Binder substitutions against a DUF2487 domain-containing protein

The target was a DUF2487 domain-containing protein from Bacillaceae.

Target sequence: MKWTSGDVATYEKERDYIDTALIPLLPVSIRQGARRLASGGELVGLVAAEAERQLRGRVFLLPAFVYFADEPRASLAERLADWTSRLEQEGMKHVFYVTCDRAWQEEAAKADRVWLVPAVPLESMDESYKHELVHGQAAELIRFFVNRWTKD

Starting binder sequence: MSERSERLERVFRRLERIFREAIKARAEEKGKPFDEETANIFARADAEVIVAAAGDPNFPEIFRQNLKRIGSTDEASDEEIEELKKELKRVLQ

The predicted pose of the binder on its target:
Amino acid sequence: MKWTSGDVATYEKERDYIDTALIPLLPVSIRQGARRLASGGELVGLVAAEAERQLRGRVFLLPAFVYFADEPRASLAERLADWTSRLEQEGMKHVFYVTCDRAWQEEAAKADRVWLVPAVPLESMDESYKHELVHGQAAELIRFFVNRWTKD
Amino acid sequence: MSERSERLERVFRRLERIFREAIKARAEEKGKPFDEETANIFARADAEVIVAAAGDPNFPEIFRQNLKRIGSTDEASDEEIEELKKELKRVLQ
């Protein structure tokens, strides 16, 4: 399920089946590193979309959590924890995040909710290789869900 | 279409039938209308989970939990789970 009015209507009828929220974490800067941040965000978007396409009846792909790359990490971590709590209170059994931003690595180890996708430059890849990369990364993300779903 | 792709699609159809029947039984138990299109979407998602878990040593637990989460009261037998695991192993290798 995606964040569209049609899919939300389906979600409202069938909440018990769609039990997993997936949120991309997207850092932004229009200064140094903007191209790398944009490339990483594009890759994350493709990977999340493919995972949602395969798990359309279980995973709810929400709008991205967007932030400036230089925001204080303690503040970001508090905001993310608040998002997790709100989504759980609203009925999501599982809340997961996906990103290329390696700065979340410490939080990922603590919360066990953040999946890190290796950043690679997309603009120089042929379409066949890009397709295989996205599907491979989506398969790893789905295995991450399966591992977390089997934990109580 | 390759022979491997045909075998994998047969496994998906089998899994989809299992989960679609469980969803239908739950809707009937609750007195709710059964929407086939929506049920196919949910059954496919559960089938995708089982295929993704094919190599996991906890495969029997994952399969049973997936049935339970959609409200199935039926427990899969050890024989049914083992047969399915063997077929997935054959198809994915």

All structures and binding changes reported here were predicted by a computational model, and none was measured.

The first mutant changed isoleucine 23 to tryptophan in the binder's first helix, and the modelled interaction became much weaker. Both side chains rested against target Tyr17, but with tryptophan present, binder Ile70 lost its own contact with that tyrosine. The bulky indole may have disturbed the packing around Tyr17. The starting sequence remained the working design.

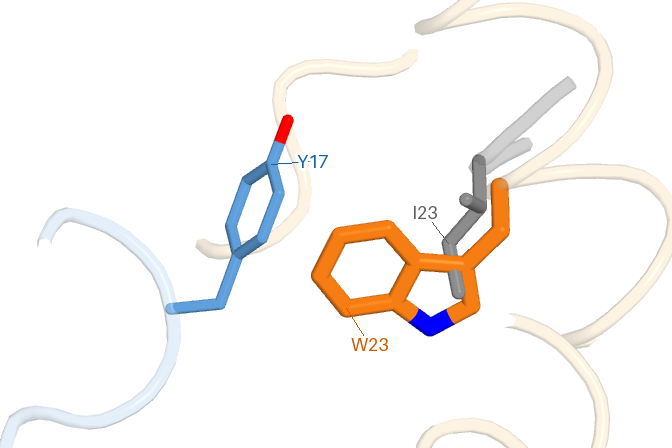
Isoleucine 23 to tryptophan beside target Tyr17, with the old side chain in gray, the new one in orange and target residues in blue. Dashes in these pictures mark polar contacts in a single prediction; the text follows the consensus of the predictions, so the two can differ.

Changing isoleucine 62 to threonine in the binder's third helix lowered predicted affinity. Isoleucine had packed against target Val146 and Thr150, which threonine only grazed, suggesting that the smaller, more polar side chain covered this patch poorly. Elsewhere, binder Arg26 gained contacts with target Asp16 and Tyr17, while binder Arg69 lost its salt bridge to target Asp19. Ile62 was retained.

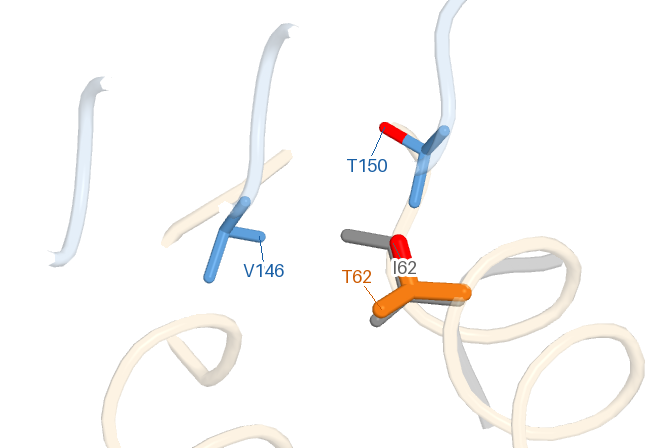
Isoleucine 62 to threonine, with target Val146 and Thr150.

Lysine 32 to glutamate in a binder loop, combined with phenylalanine 42 to tyrosine in the second helix, gave a large predicted loss. Lys32 had brushed target Lys13 and Glu14, whereas glutamate made no lasting contact. Tyr42 kept the phenylalanine's contacts with target Glu14, Tyr17, Ile18 and Gly57. A negative charge near Glu14 or a partly buried hydroxyl could have been costly, but the effects could not be separated. Neither substitution was kept.

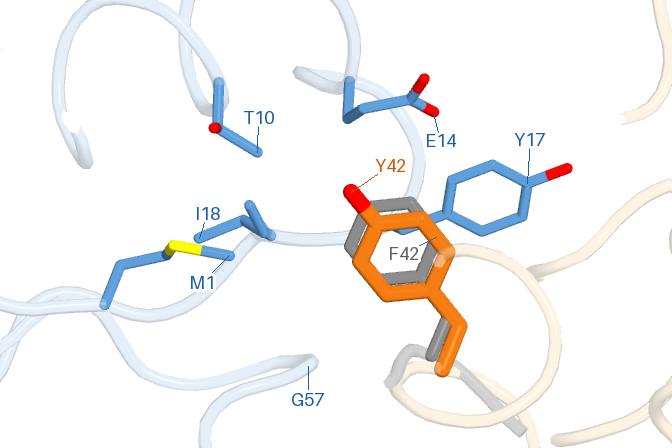
Phenylalanine 42 to tyrosine, among target residues including Glu14, Tyr17, Ile18 and Gly57.

Threonine 38 to arginine and isoleucine 41 to methionine, both in the binder's second helix, made the modelled interaction stronger. Threonine had scarcely reached target Glu14; arginine formed a salt bridge with it and packed against target Thr10, despite lying near the positive charge of target Lys13. Methionine kept the isoleucine's contact with target Arg56 and added Met1 and Gly57. The longer side chains plausibly outweighed the loss of a salt bridge between binder Lys30 and target Asp16, although neither could be credited alone. This mutant became the working design.

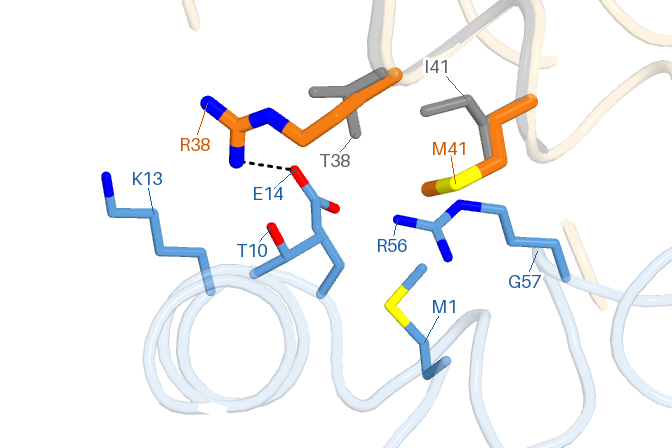
Threonine 38 to arginine and isoleucine 41 to methionine, with target Met1, Thr10, Lys13, Glu14, Arg56 and Gly57.

In the binder's third helix, glutamine 65 to tryptophan together with arginine 69 to glutamate produced a predicted loss. Gln65 had lightly touched target Trp149, Thr150 and Asp152. Arg69 had made a hydrogen bond to the backbone of target Tyr17, a salt bridge with Asp19 and a packing contact with the like-charged Arg58. The mutant was modelled in a different pose, with Trp65 against target Arg35, Arg36 and Ala119 through Pro121, and Glu69 paired with target Arg36. Reversing the charge beside Asp19 may have disfavored the original site, though the tryptophan could also have contributed. Both substitutions were dropped.

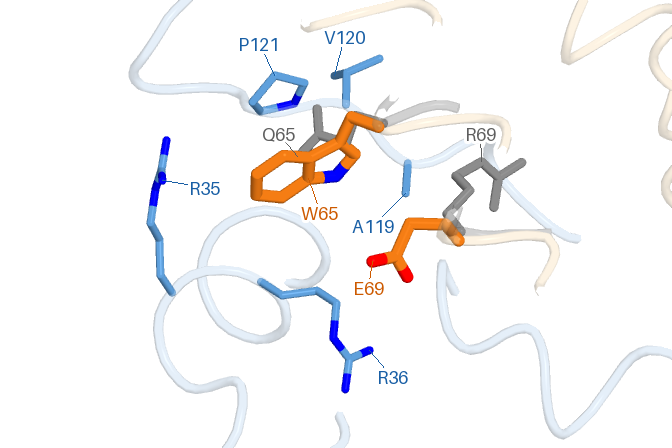
Glutamine 65 to tryptophan and arginine 69 to glutamate, with the old binder laid onto the new pose near target Arg35, Arg36, Ala119, Val120 and Pro121.

With binder phenylalanine 42 changed to leucine and arginine 69 to tyrosine, predicted affinity was far lower. The mutant could not be placed reliably on the target, so its contacts were unknown. Tyrosine cannot reproduce the arginine's salt bridge to target Asp19, which was one possible cause, but the leucine's share could not be judged. The working design stayed as it was.

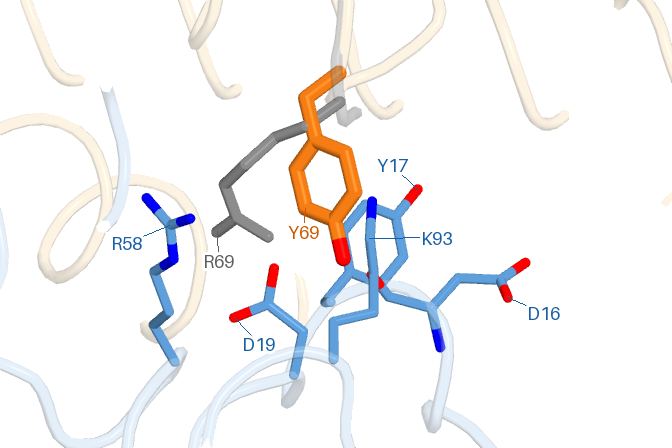
Arginine 69 to tyrosine, with the mutant laid onto the earlier design's pose near target Asp16, Tyr17, Asp19, Arg58 and Lys93.

Glutamine 65 to lysine left the binder's predicted affinity essentially unchanged. Lysine formed a hydrogen bond to the backbone of target Thr150, where glutamine had made only glancing contact. Such a bond may do little more than replace one to water. The substitution was not adopted.

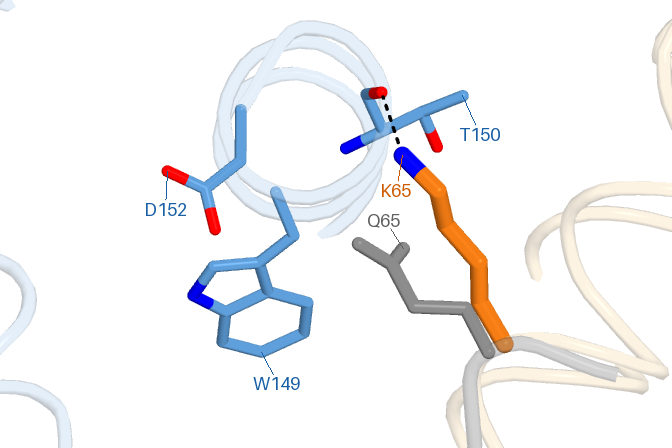
Glutamine 65 to lysine, with target Trp149, Thr150 and Asp152.

A change of binder isoleucine 62 to leucine weakened the modelled interaction. Both isomers packed against target Val146 and Thr150, so the contacts did not explain the difference. Taken with the threonine result, this suggested that the site favored isoleucine's shape as well as its nonpolar character, and Ile62 stayed.

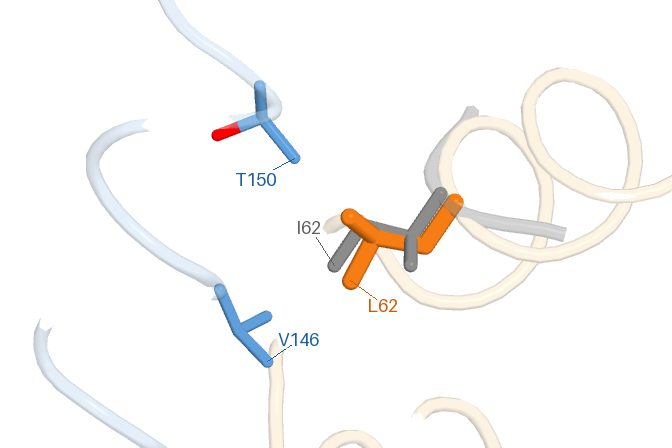
Isoleucine 62 to leucine, beside target Val146 and Thr150.

Pairing phenylalanine 42 to tyrosine with arginine 69 to lysine in the binder caused a large predicted loss, and the model found no dependable binding arrangement. Lysine keeps the positive charge but lacks the flat guanidinium group that may have let arginine engage target Tyr17 and Asp19 together. However, Tyr42 had already appeared in another mutant with a large predicted loss, so either substitution could have been responsible. Neither was carried forward.

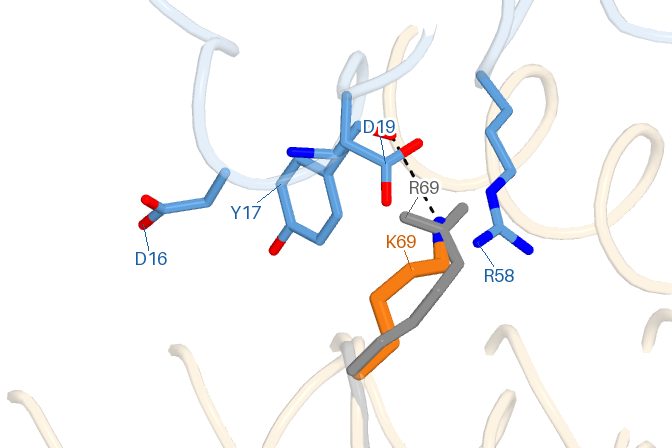
Arginine 69 to lysine, with target Asp16, Tyr17, Asp19 and Arg58.

Alanine 53 to glycine, in the binder's second helix, made no appreciable difference to the modelled interaction. Each residue only skimmed target Val146, so the methyl group appeared to contribute little to the interface. Alanine was left in place.

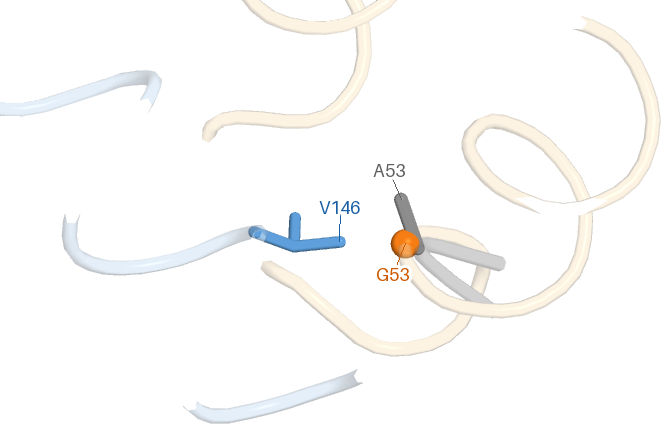
Alanine 53 to glycine, near target Val146.

Changing binder phenylalanine 42 to isoleucine brought a predicted gain. Isoleucine kept the contacts with target Glu14 and Tyr17 but gave up those with Ile18 and Gly57. Meanwhile, binder Arg38 gained packing against target Lys13, and binder Met41 against target Thr10. The branched side chain may have let its neighbors settle closer to the target. Smaller size alone was not established as the reason, since leucine had appeared here only in a double mutant that fared poorly. Ile42 joined the working design.

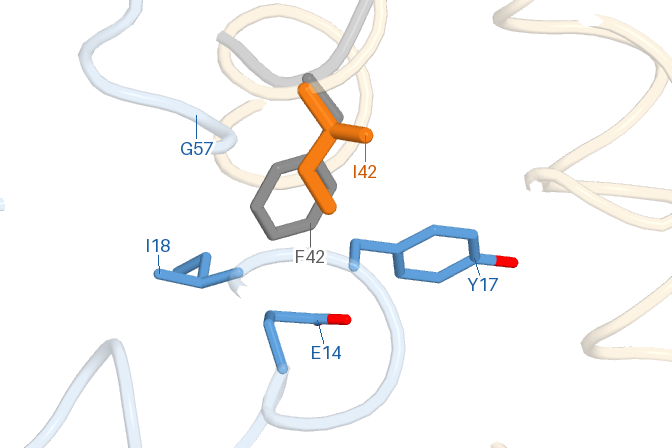
Phenylalanine 42 to isoleucine, with target Glu14, Tyr17, Ile18 and Gly57.

Isoleucine 23 to methionine and arginine 26 to glutamate, in the binder's first helix, left predicted affinity about level. Methionine preserved the packing on target Tyr17, perhaps because a flexible chain fitted more easily than tryptophan had. Glutamate made no persistent contact, but Arg26 had only brushed target Asp16 and Tyr17 in the working design and probably had little to lose. The pair was not kept.

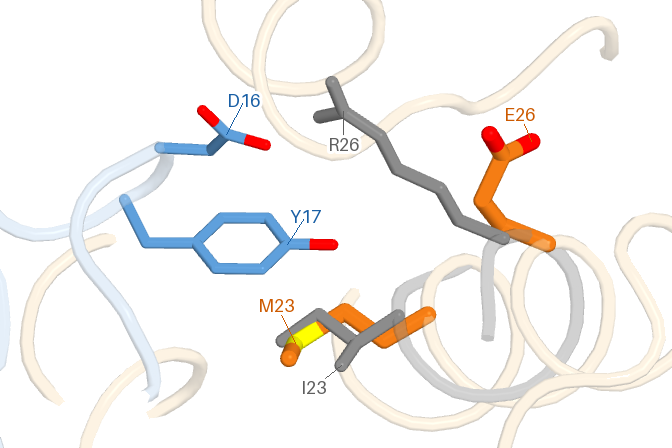
Isoleucine 23 to methionine and arginine 26 to glutamate, with target Asp16 and Tyr17.

Aspartate 46 to tyrosine in the binder's second helix, with aspartate 74 to methionine in a loop, yielded neither a predicted gain nor a loss. Asp46 had just reached target Arg58, whereas tyrosine packed against it and target Tyr17 and hydrogen bonded to the Tyr17 backbone. Position 74 had no stable target contact in either form. Binder Arg26 and Asn66 gained contacts, but binder Met41 and Glu48 lost packing, and binder Arg69 lost its own bond to the Tyr17 backbone. These exchanges may have cancelled out, and the working design was unchanged.

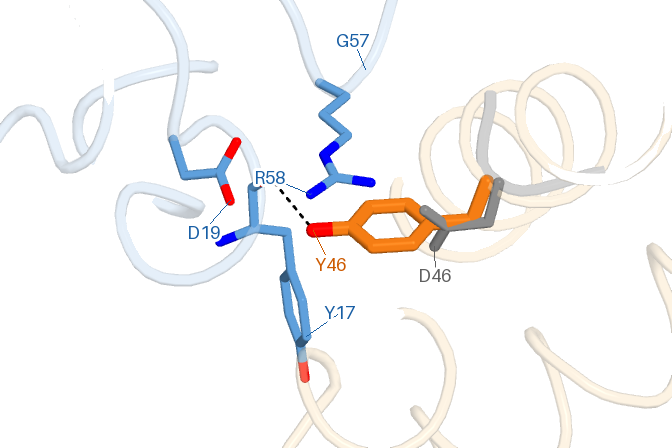
Aspartate 46 to tyrosine, with target Tyr17, Asp19, Gly57 and Arg58.

After valine 49 was changed to isoleucine in the binder's second helix, the modelled interaction was about as strong as before. The larger side chain stayed against target Trp149 and also reached Leu55. There seemed to be room for the extra carbon but little benefit from it, and valine was retained.

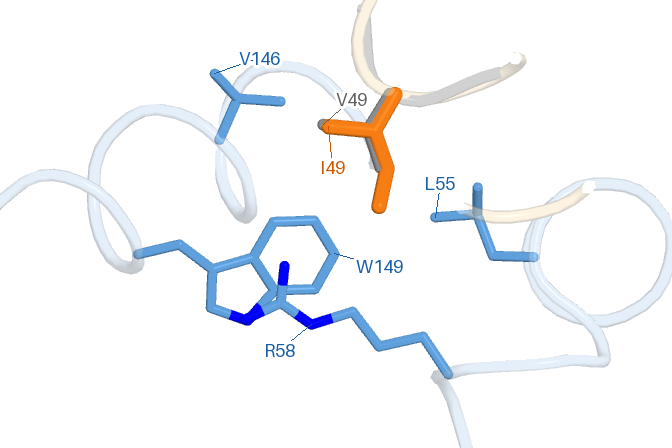
Valine 49 to isoleucine, with target Leu55, Arg58, Val146 and Trp149.

Methionine 41 to histidine sharply lowered the binder's predicted affinity. Methionine had lain against target Met1, Thr10, Arg56 and Gly57, while histidine kept only faint contact with the last two. Its rigid, polar ring probably could not follow a surface that the flexible thioether chain covered and isoleucine had partly reached. Met41 was kept.

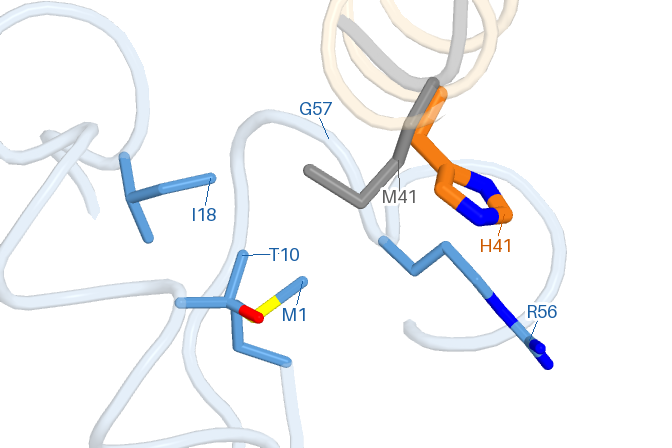
Methionine 41 to histidine, with target Met1, Thr10, Ile18, Arg56 and Gly57.

Glutamate 48 to threonine plus valine 49 to isoleucine, in the binder's second helix, had no clear effect on predicted affinity. Position 48 traded contact with target Gln54 for Leu55, Ile49 again met target Leu55 and Trp149, and binder Arg26 gained packing against target Tyr17. Because Ile49 alone had been neutral, threonine also appeared to be tolerated. Neither was adopted.

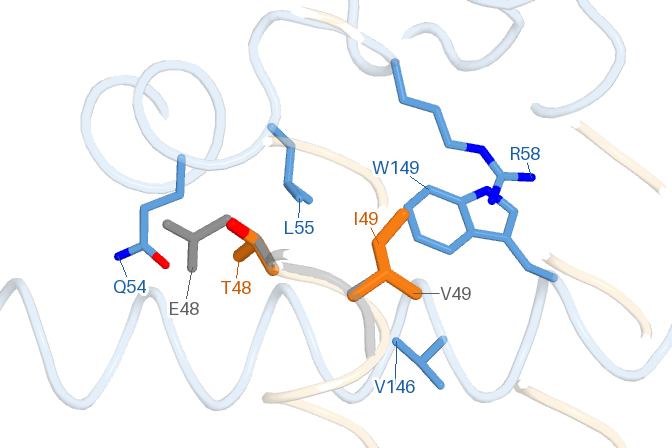
Glutamate 48 to threonine and valine 49 to isoleucine, with target Gln54, Leu55, Arg58, Val146 and Trp149.

The best design overall carried threonine 38 to arginine, isoleucine 41 to methionine and phenylalanine 42 to isoleucine. Its interface was modelled with confidence, and its predicted affinity was much higher than that of the starting binder.

Final binder sequence: MSERSERLERVFRRLERIFREAIKARAEEKGKPFDEERANMIARADAEVIVAAAGDPNFPEIFRQNLKRIGSTDEASDEEIEELKKELKRVLQ

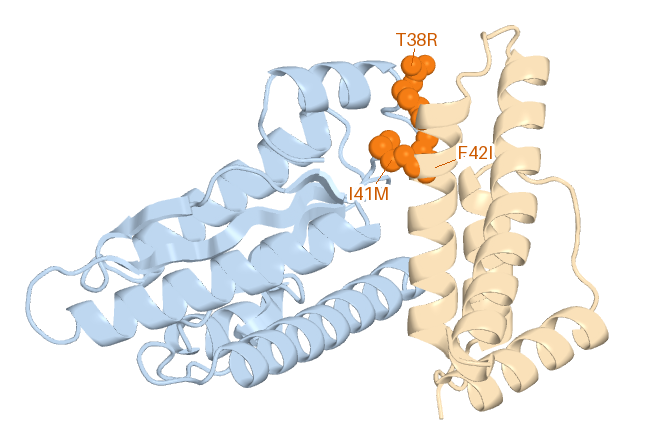
The whole final complex, with the target in pale blue, the binder in pale orange and side chains that differ from the start as orange spheres.

Against this target, the predictions favored a binder whose second helix combined arginine at 38, paired with target Glu14, a flexible nonpolar methionine at 41, spanning target Met1, Thr10, Arg56 and Gly57, and isoleucine at 42, against target Glu14 and Tyr17. Binder Ile23 and Ile70 supplied further aliphatic packing around Tyr17. Binder Ala45 lay against target Leu55 and Gly57, valine or isoleucine at 49 suited target Trp149, and isoleucine at 62 was preferred for target Val146 and Thr150. Keeping binder Arg69 beside target Asp19 also appeared favorable, although it was never replaced on its own.

The predictions disfavored tryptophan at binder position 23, histidine at 41, and threonine or leucine at 62. Tyrosine and leucine at 42 were suspect, but were seen only in double mutants. Added contacts from binder positions 46, 49 and 65 brought no predicted gain.